# Reading an antibody interface on a helix-turn-helix protein

The antibody Fv studied here covers a mostly helical surface on a helix-turn-helix protein from Eubacteriales. This surface mixes hydrophobic, polar and charged side chains, and extends into neighbouring loops.

Target sequence: MENKFASRLKILRMSHRMTQDQVANYLGASRQAIANYEHGKRECGIDSLIMLSDLFGVTVDYLVGHSDEKN

Starting Fv: VH: QVQLQQSGPRLVRPSQTLSLTCAISGDSITERFIFWSWIRQSPSRGLEWLGRTRYTRRWRNDYAVSVKSRITVNPDTSRNQFTLQLNSVTPEDTALYYCARGNVLNFAFDIWGQGTLVTVSS VL: QSALTQPASVSGSPGQSITISCTGTSSDVGNLNLVSWYQQHPDKAPKVLLYEVSKRPSGVSSRFSGSKSGNTASLTISGLQAEDQADYHCSSRAGYGRLVFGGGTKLTVL

Predicted starting complex, target first:
Amino acid sequence: MENKFASRLKILRMSHRMTQDQVANYLGASRQAIANYEHGKRECGIDSLIMLSDLFGVTVDYLVGHSDEKN
Amino acid sequence: QVQLQQSGPRLVRPSQTLSLTCAISGDSITERFIFWSWIRQSPSRGLEWLGRTRYTRRWRNDYAVSVKSRITVNPDTSRNQFTLQLNSVTPEDTALYYCARGNVLNFAFDIWGQGTLVTVSS
Amino acid sequence: QSALTQPASVSGSPGQSITISCTGTSSDVGNLNLVSWYQQHPDKAPKVLLYEVSKRPSGVSSRFSGSKSGNTASLTISGLQAEDQADYHCSSRAGYGRLVFGGGTKLTVL
């Protein structure tokens, strides 16, 4: 399965002009965890997916690559 | 500049619903990366975060565990305000209630309302 | 019961430095950099002094500084002044994006 989560997380973070630390703080995670997500080395849990959907104003389907439609 | 103005009754009987309103000026209730919170203060418990509302592509509310079964925070975009509803109050809900603006990226409250002392008694 | 532990009171003389501690757990203080500090004078709303452990909002004196070691964050007030006499509260992010406060510390300037 292609891991669109890593690339979409990075694009969303950068387009919102956020640092990895800011996203980590929001999730209650370490900056290294965000770096690992963005490099495809790890996947986040369901709670973090929901929080990221809320942070960036996109659907979970978009985040994980199930849809290309952000809303 | 951004200001938060509180209103609502200051005396509530036990078992009834406490309702407070926070009107926002100088900012939009739909401002990105902002959450709108209710916080209360009592001598015995200090400051206690109760809950918040925020807007992204839809409204999202989060509540403290201690009150989650009794609390609702309602945004009103047409009036640019948000309300606290706390059901089934007891004298232990007597406190000074604040509304406050916070930021989802740092979880700090940079703007506070003036405070409303609510007494719950017979 | 507050989720973060602060001393109930601290005192100091004008010109001295004092430190107020805020102790939590690894999940709210230790592993996050989201401790905030608020100053509250009598009959006034709290005012943010520091956020993200050590950052100062515009208009807050550099006499206020913050640090963190392990599960304990610290607010340091240098060059203590009479106007610093107030209550001080810490806060942090807790699980599921919730917020917790310390019990508050009354600072007396003697």
């Amino acid at each position: 399965m292609e891991n669109k989560f890593a690339s979409r997380l990075k694009i969303l973070r950068m387009s919102h002009r956020m640092t990895q630390d800011q996203v980590a703080n929001y999730l209650g995670a370490s900056r290294q965890a965000i770096a690992n997500y963005e490099h495809g080395k790890r996947e986040c849990g369901i709670d973090s997916l929901i929080m990221l959907s809320d942070l960036f104003g996109v659907t979970v389907d978009y985040l994980v690559g199930h849809s290309d439609e952000k809303n | 500049q951004v200001q938060l103005q509180q209103s609502g009754p200051r005396l509530v009987r036990p078992s009834q619903t406490l309702s407070l309103t926070c009107a926002i000026s100088g900012d939009s209730i739909t401002e990105r990366f902002i959450f709108w919170s209710w916080i209360r203060q009592s001598p015995s418990r200090g400051l206690e975060w109760l809950g918040r509302t925020r807007y992204t592509r839809r409204w999202r509310n989060d509540y403290a565990v201690s009150v989650k079964s009794r609390i609702t925070v309602n945004p009103d975009t047409s009036r640019n305000q948000f309300t606290l509803q706390l059901n089934s109050v007891t004298p232990e809900d007597t406190a000074l209630y604040y509304c406050a603006r916070g930021n989802v990226l740092n979880f700090a409250f940079d703007i506070w309302g003036q405070g409303t002392l609510v007494t719950v008694s017979s | 019961q507050s989720a973060l532990t602060q001393p109930a009171s601290v005192s100091g003389s004008p010109g001295q430095s004092i430190t107020i501690s805020c102790t939590g757990t690894s999940s709210d203080v230790g592993n996050l950099n989201l401790v905030s500090w608020y100053q509250q004078h009598p009959d006034k709303a709290p005012k943010v002094l520091l956020y993200e452990v050590s950052k100062r909002p515009s208009g807050v004196s550099s006499r206020f500084s913050g640090s963190k070691s392990g599960n304990t964050a610290s607010l340091t007030i240098s060059g203590l002044q009479a106007e610093d006499q107030a209550d001080y509260h810490c806060s942090s992010r807790a699980g599921y994006g919730r917020l917790v406060f310390g019990g508050g510390t009354k600072l007396t300037v003697l």

The site includes the target stretches Ser15 to Gly28 and Met51 to Val58, along with the C-terminal Lys70 and Asn71. Binder residues are labelled HC (heavy chain) or LC (light chain), and unlabelled residues belong to the target. Numbering is sequential along each chain. All structures and binding effects described here are computed predictions, not experimental measurements.

Each mutant is compared with the baseline, the best design up to that point.

## 1. HC F33N

With HC F33N in CDR-H1, the Fv is far more likely to bind, by the model. The phenylalanine rests against target His16, Met18 and Leu55, whereas the asparagine hydrogen-bonds to the His16 backbone. The pose shifts, bringing HC Arg32 against Arg17 and HC Arg57 against Lys70, while CDR-L1 loses contacts with Asn25 and Gly28. A small polar side chain may let the Fv seat more favorably. This mutant becomes the baseline.

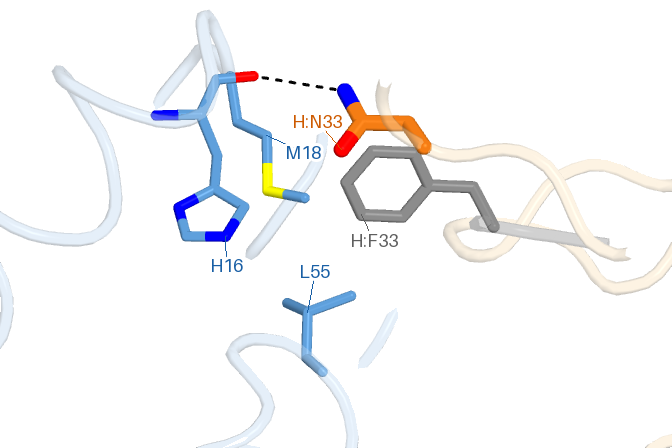
HC F33N, with the old side chain in gray, the new one in orange, and target His16, Met18 and Leu55 in blue. These views use one predicted model apiece and draw its polar contacts as dashes; a bond that most other predictions lack is treated as absent in the text.

## 2. HC R58L

The model rates HC R58L, in CDR-H2, far less likely to bind. The arginine only grazes target Asn71, and the leucine has no stable partner, so local contacts explain little. The cost may be indirect, since HC Asn33 loses its bond to the His16 backbone and HC Arg32 leaves Arg17. The baseline stands.

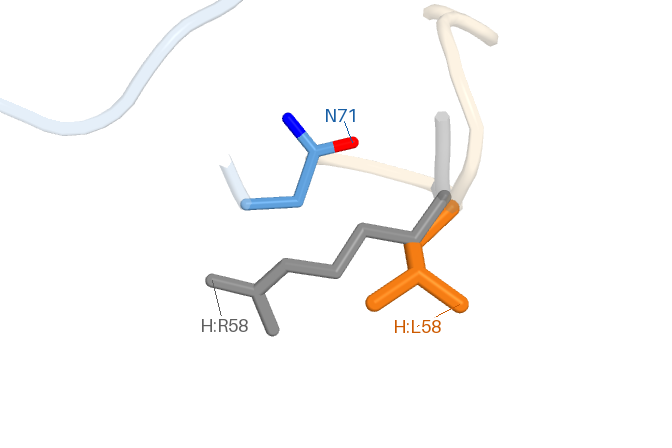
HC R58L near target Asn71, with the previous binder superimposed on the new pose.

## 3. HC R32D

HC R32D, in CDR-H1, makes binding more likely in the model. The arginine lies against target His16 and Arg17, placing two positive charges close together. Aspartate instead hydrogen-bonds to His16. Relief of repulsion and the new bond plausibly both contribute. The edit joins HC F33N in the baseline.

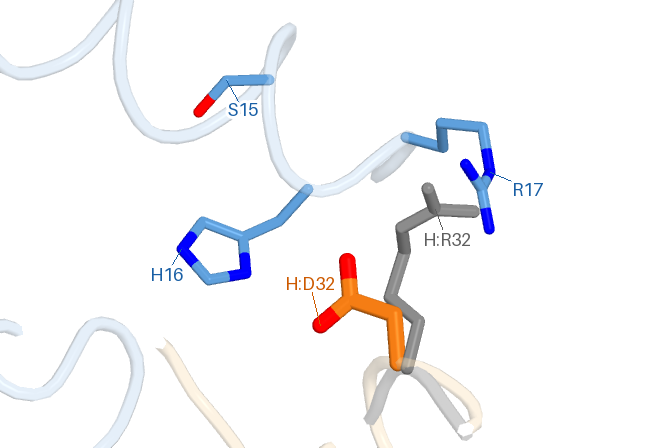
HC R32D beside target Ser15, His16 and Arg17.

## 4. LC L32Y

Predicted binding becomes far less likely with LC L32Y in CDR-L1. The leucine touches target Met51. Tyrosine keeps that contact, reaches Leu27 and hydrogen-bonds to Asp47, although HC Arg57 loses its bond to Asn71. These changes do not readily explain so large a drop, and they show that added contacts need not improve a design. The leucine stays.

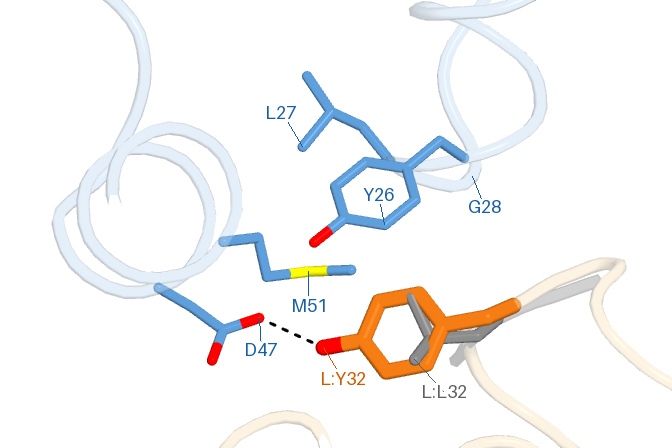
LC L32Y with target Tyr26, Leu27, Gly28, Asp47 and Met51.

## 5. LC R93V

The CDR-L3 mutant LC R93V is far less likely to bind, by the model. In the baseline, the arginine leans on target Met51 and forms a salt bridge with Asp54. Short, uncharged valine presumably cannot fill both roles, but the mutant cannot be placed reliably on the target, so its contacts are unknown. The edit is dropped.

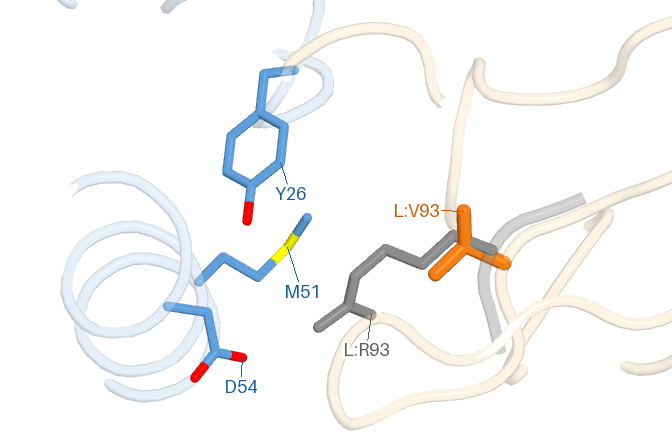
LC R93V overlaid on the baseline pose, near target Tyr26, Met51 and Asp54.

## 6. HC N33L

HC N33L sharply lowers the modelled likelihood of binding. Leucine touches target Met18 but gives up the bond to the His16 backbone. Elsewhere, HC Leu105, LC Leu32 and LC Glu52 lose packing against Leu55, Met51 and Asn25, respectively. Because leucine is close to asparagine in size, the result suggests that the polar amide matters. The baseline keeps HC Asn33.

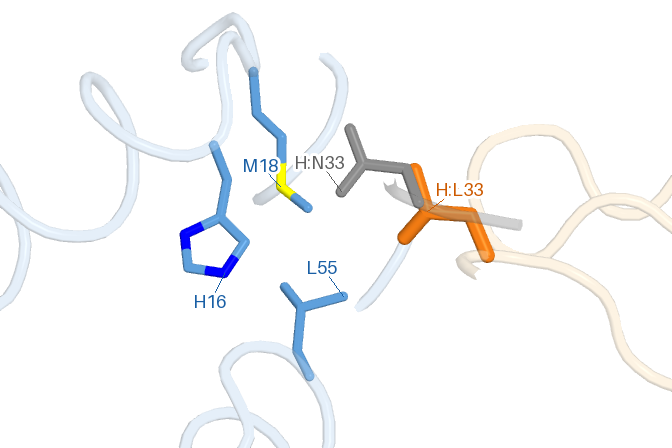
HC N33L beside target His16, Met18 and Leu55.

## 7. HC N33Y

By the model, HC N33Y is far less likely to bind. Tyrosine replaces the backbone bond with a different hydrogen bond to target His16, and also contacts Met18. The pose shifts: among other changes, HC Asp32 loses its bond to His16 and HC Val104 moves from Leu55 to Tyr26. The ring may be too bulky for the seating that asparagine allows. The baseline is unchanged.

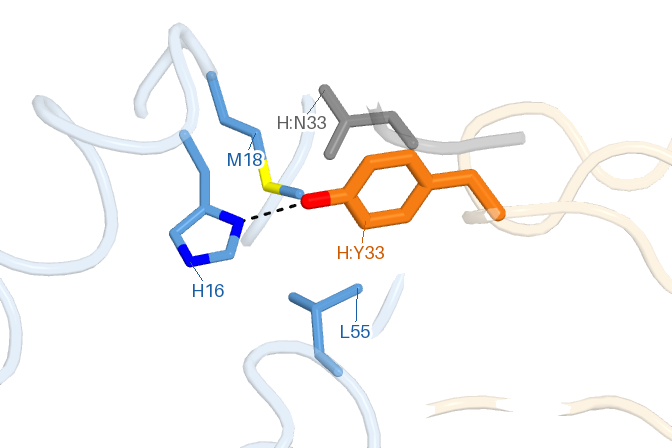
HC N33Y with target His16, Met18 and Leu55.

## 8. LC R93G

LC R93G leaves the Fv much less likely to bind, according to the model. With no side chain, glycine loses both the Met51 contact and the Asp54 salt bridge. LC Tyr96 gains a hydrogen bond to Asp47, but HC Val104 and LC Glu52 lose packing. Together with the valine mutant, this suggests a need for arginine's reach, its charge or both. LC Arg93 remains.

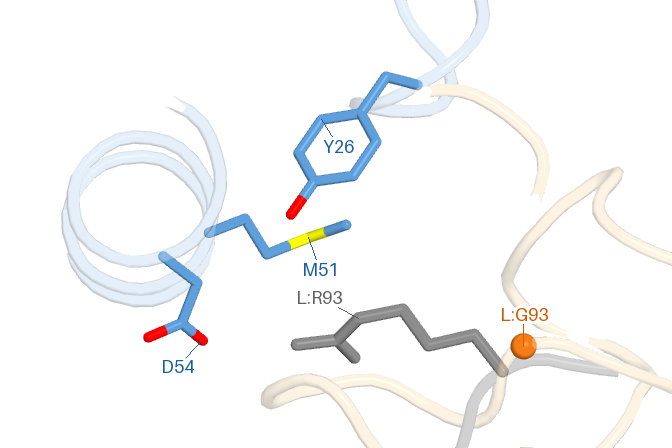
LC R93G near target Tyr26, Met51 and Asp54.

## 9. HC D32N

The model finds HC D32N less likely to bind. Aspartate hydrogen-bonds to target His16, while asparagine merely brushes Ser15. The two side chains have nearly the same shape, so the negative charge probably helps beside His16 and Arg17. The aspartate is retained.

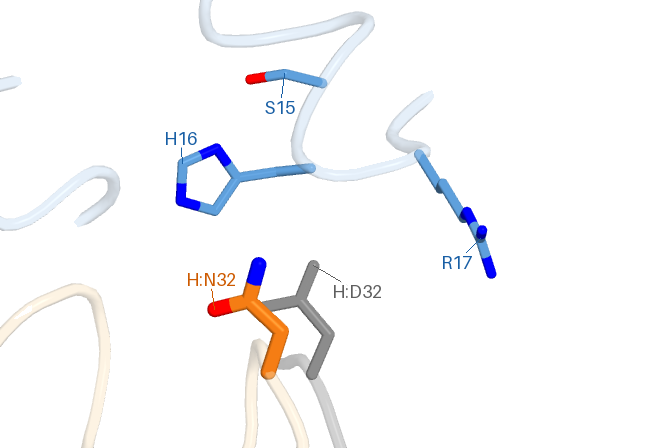
HC D32N beside target Ser15, His16 and Arg17.

## 10. HC N33M

For HC N33M, binding is predicted to be far less likely. Methionine settles against target His16 and Met18, but the bond to the His16 backbone disappears, as does the neighbouring bond from HC Asp32. Even a flexible hydrophobic side chain seems a poor substitute for the short amide. The edit is not kept.

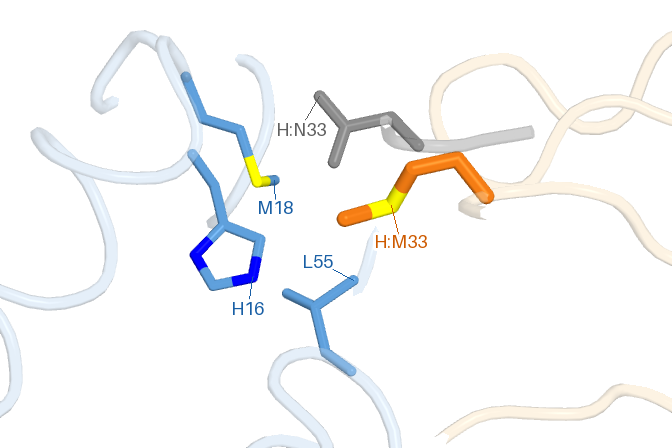
HC N33M with target His16, Met18 and Leu55.

## 11. LC E52A

In CDR-L2, LC E52A gives a mutant far less likely to bind, by the model. Glutamate both presses against target Asn25 and hydrogen-bonds to it, whereas alanine scarcely reaches it. A new contact between LC Leu34 and Tyr26 apparently cannot make up for that polar pairing. The baseline keeps its glutamate.

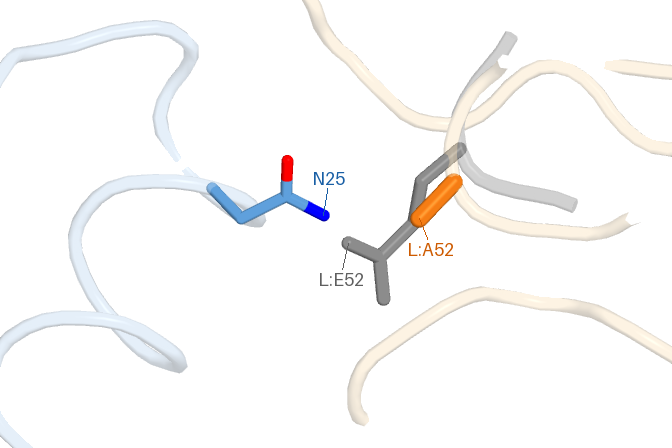
LC E52A next to target Asn25.

## 12. HC T56V

HC T56V, in CDR-H2, is about as likely to bind as the baseline, by the model. Threonine and the similarly shaped valine both only skim target His16, Phe56 and Gly57, so the hydroxyl seems to contribute little. Elsewhere, CDR-L1 gains contacts with Asn25 and Tyr26, while HC Arg57 loses its bond to Asn71. The threonine stays.

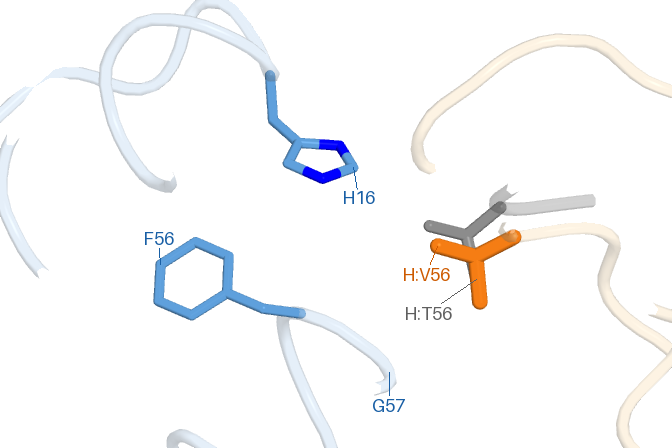
HC T56V near target His16, Phe56 and Gly57.

## 13. HC R57D

An Fv carrying HC R57D in CDR-H2 is more likely to bind, by the model. The arginine hydrogen-bonds to target Asn71 and the Gly57 backbone, and lies against Lys70. Aspartate keeps only a glancing contact with Lys70, so the contacts alone do not explain the gain. A negative charge may simply suit the surroundings of that lysine better than a positive one. The edit enters the baseline.

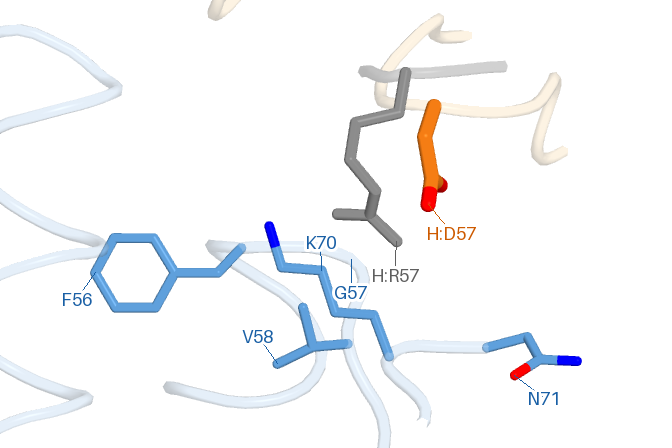
HC R57D with target Phe56, Gly57, Val58, Lys70 and Asn71.

## 14. HC T56E

HC T56E lowers the predicted likelihood of binding. Where threonine hardly meets target Phe56 and Gly57, glutamate contacts Phe56 and His16 and hydrogen-bonds to the histidine. HC Arg60 gains bonds to Asn71 and the Gly57 backbone, but HC Asp32 loses its hold on His16. The two acidic side chains may compete for one partner. The edit is set aside.

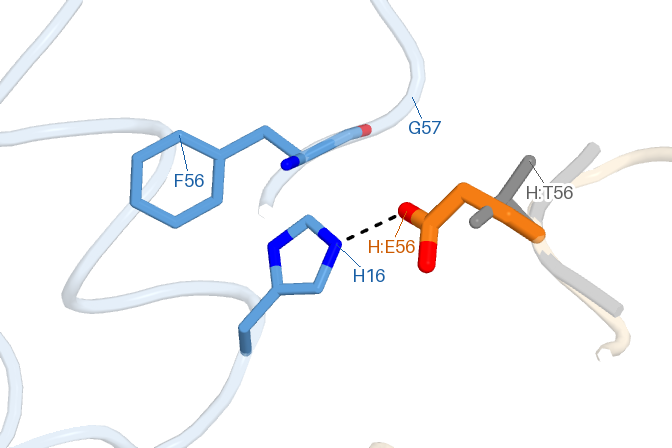
HC T56E beside target His16, Phe56 and Gly57.

## 15. HC R54N

With HC R54N in CDR-H2, the model judges binding less likely. The arginine hydrogen-bonds to the backbone of target Asp54 and Leu55, at the end of a helix. Asparagine makes no lasting contact, probably because it is too short. HC Arg60 picks up a bond to the Asp54 backbone, apparently without fully compensating. The baseline holds.

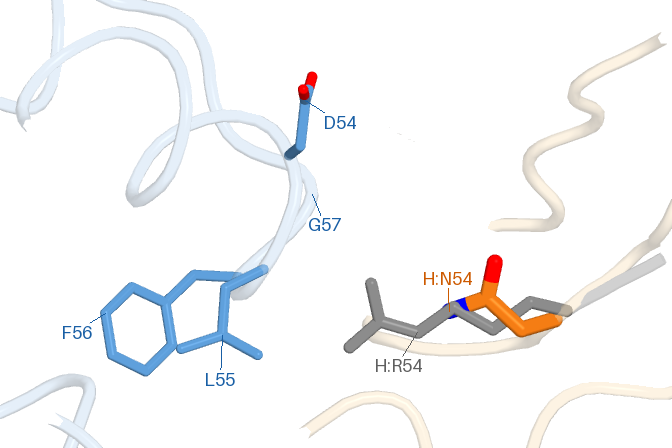
HC R54N near target Asp54, Leu55, Phe56 and Gly57.

## 16. HC L105H

The CDR-H3 edit HC L105H makes the Fv far less likely to bind, by the model. Leucine nestles among target Met18, Gln22 and Leu55, while histidine retains only Leu55. The pose shifts, CDR-H2 gains contacts with Gly57 and Asn71, and both HC Asp32 and HC Asn33 lose their bonds to His16. A flat, polar ring probably fits this largely hydrophobic patch poorly. The leucine is kept.

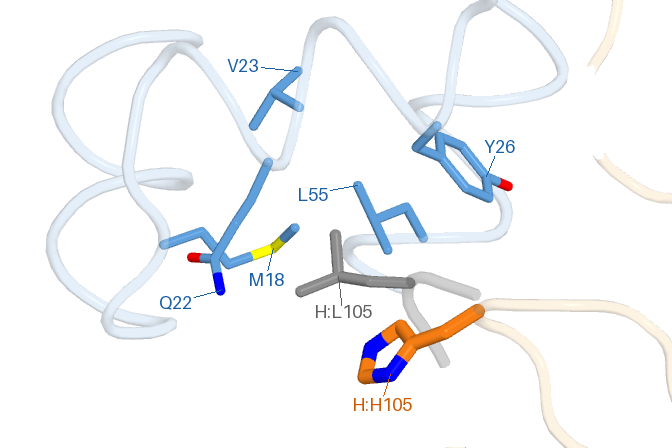
HC L105H with target Met18, Gln22, Val23, Tyr26 and Leu55.

## What the target wants from a binder

The best design of the series is mutant 13, which combines HC R32D, HC F33N and HC R57D. By the model, it is far more likely to bind than the starting Fv, and its interface is predicted with confidence.

Final Fv: VH: QVQLQQSGPRLVRPSQTLSLTCAISGDSITEDNIFWSWIRQSPSRGLEWLGRTRYTDRWRNDYAVSVKSRITVNPDTSRNQFTLQLNSVTPEDTALYYCARGNVLNFAFDIWGQGTLVTVSS VL: QSALTQPASVSGSPGQSITISCTGTSSDVGNLNLVSWYQQHPDKAPKVLLYEVSKRPSGVSSRFSGSKSGNTASLTISGLQAEDQADYHCSSRAGYGRLVFGGGTKLTVL

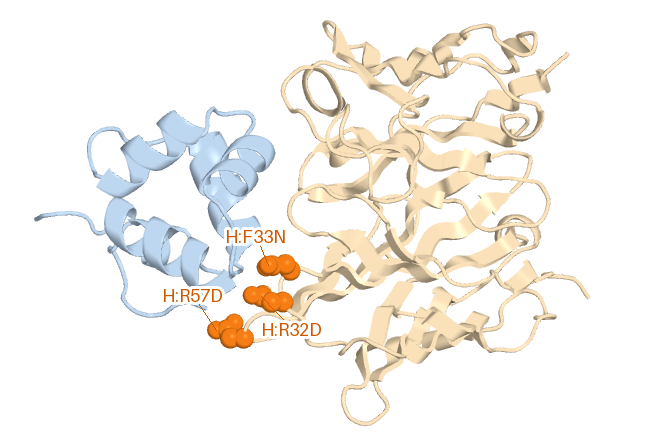
The whole final complex, with the target in pale blue, the binder in pale orange and the side chains that differ from the start as orange spheres.

Around target His16, the predictions favor short polar side chains: an acid at HC 32, and asparagine at HC 33 to bond with the backbone. Nearby they favor hydrophobic packing, with HC Leu105 against Met18, Gln22 and Leu55. HC Val104 on Leu55 and HC Phe107 on Tyr26 extend that packing, although no edit tests them.

Longer charged side chains are preferred at HC Arg54, which reaches the Asp54 and Leu55 backbone, and at LC Glu52, which bonds to Asn25. LC Leu32 and LC Arg93 cover Met51, though the arginine's earlier salt bridge with Asp54 is not seen in the final interface. Near Lys70, aspartate is favored over arginine at HC 57, and HC 56 accepts threonine or valine.

The predictions argue against arginine facing Arg17 or Lys70, aromatic or hydrophobic residues at HC 33, tyrosine at LC 32, histidine at HC 105, and glutamate at HC 56. They also disfavor shortening HC Arg54, LC Glu52 or LC Arg93. Across this series, no new contact makes up for losing the CDR-H1 hydrogen bonds that HC Asp32 and HC Asn33 form with His16.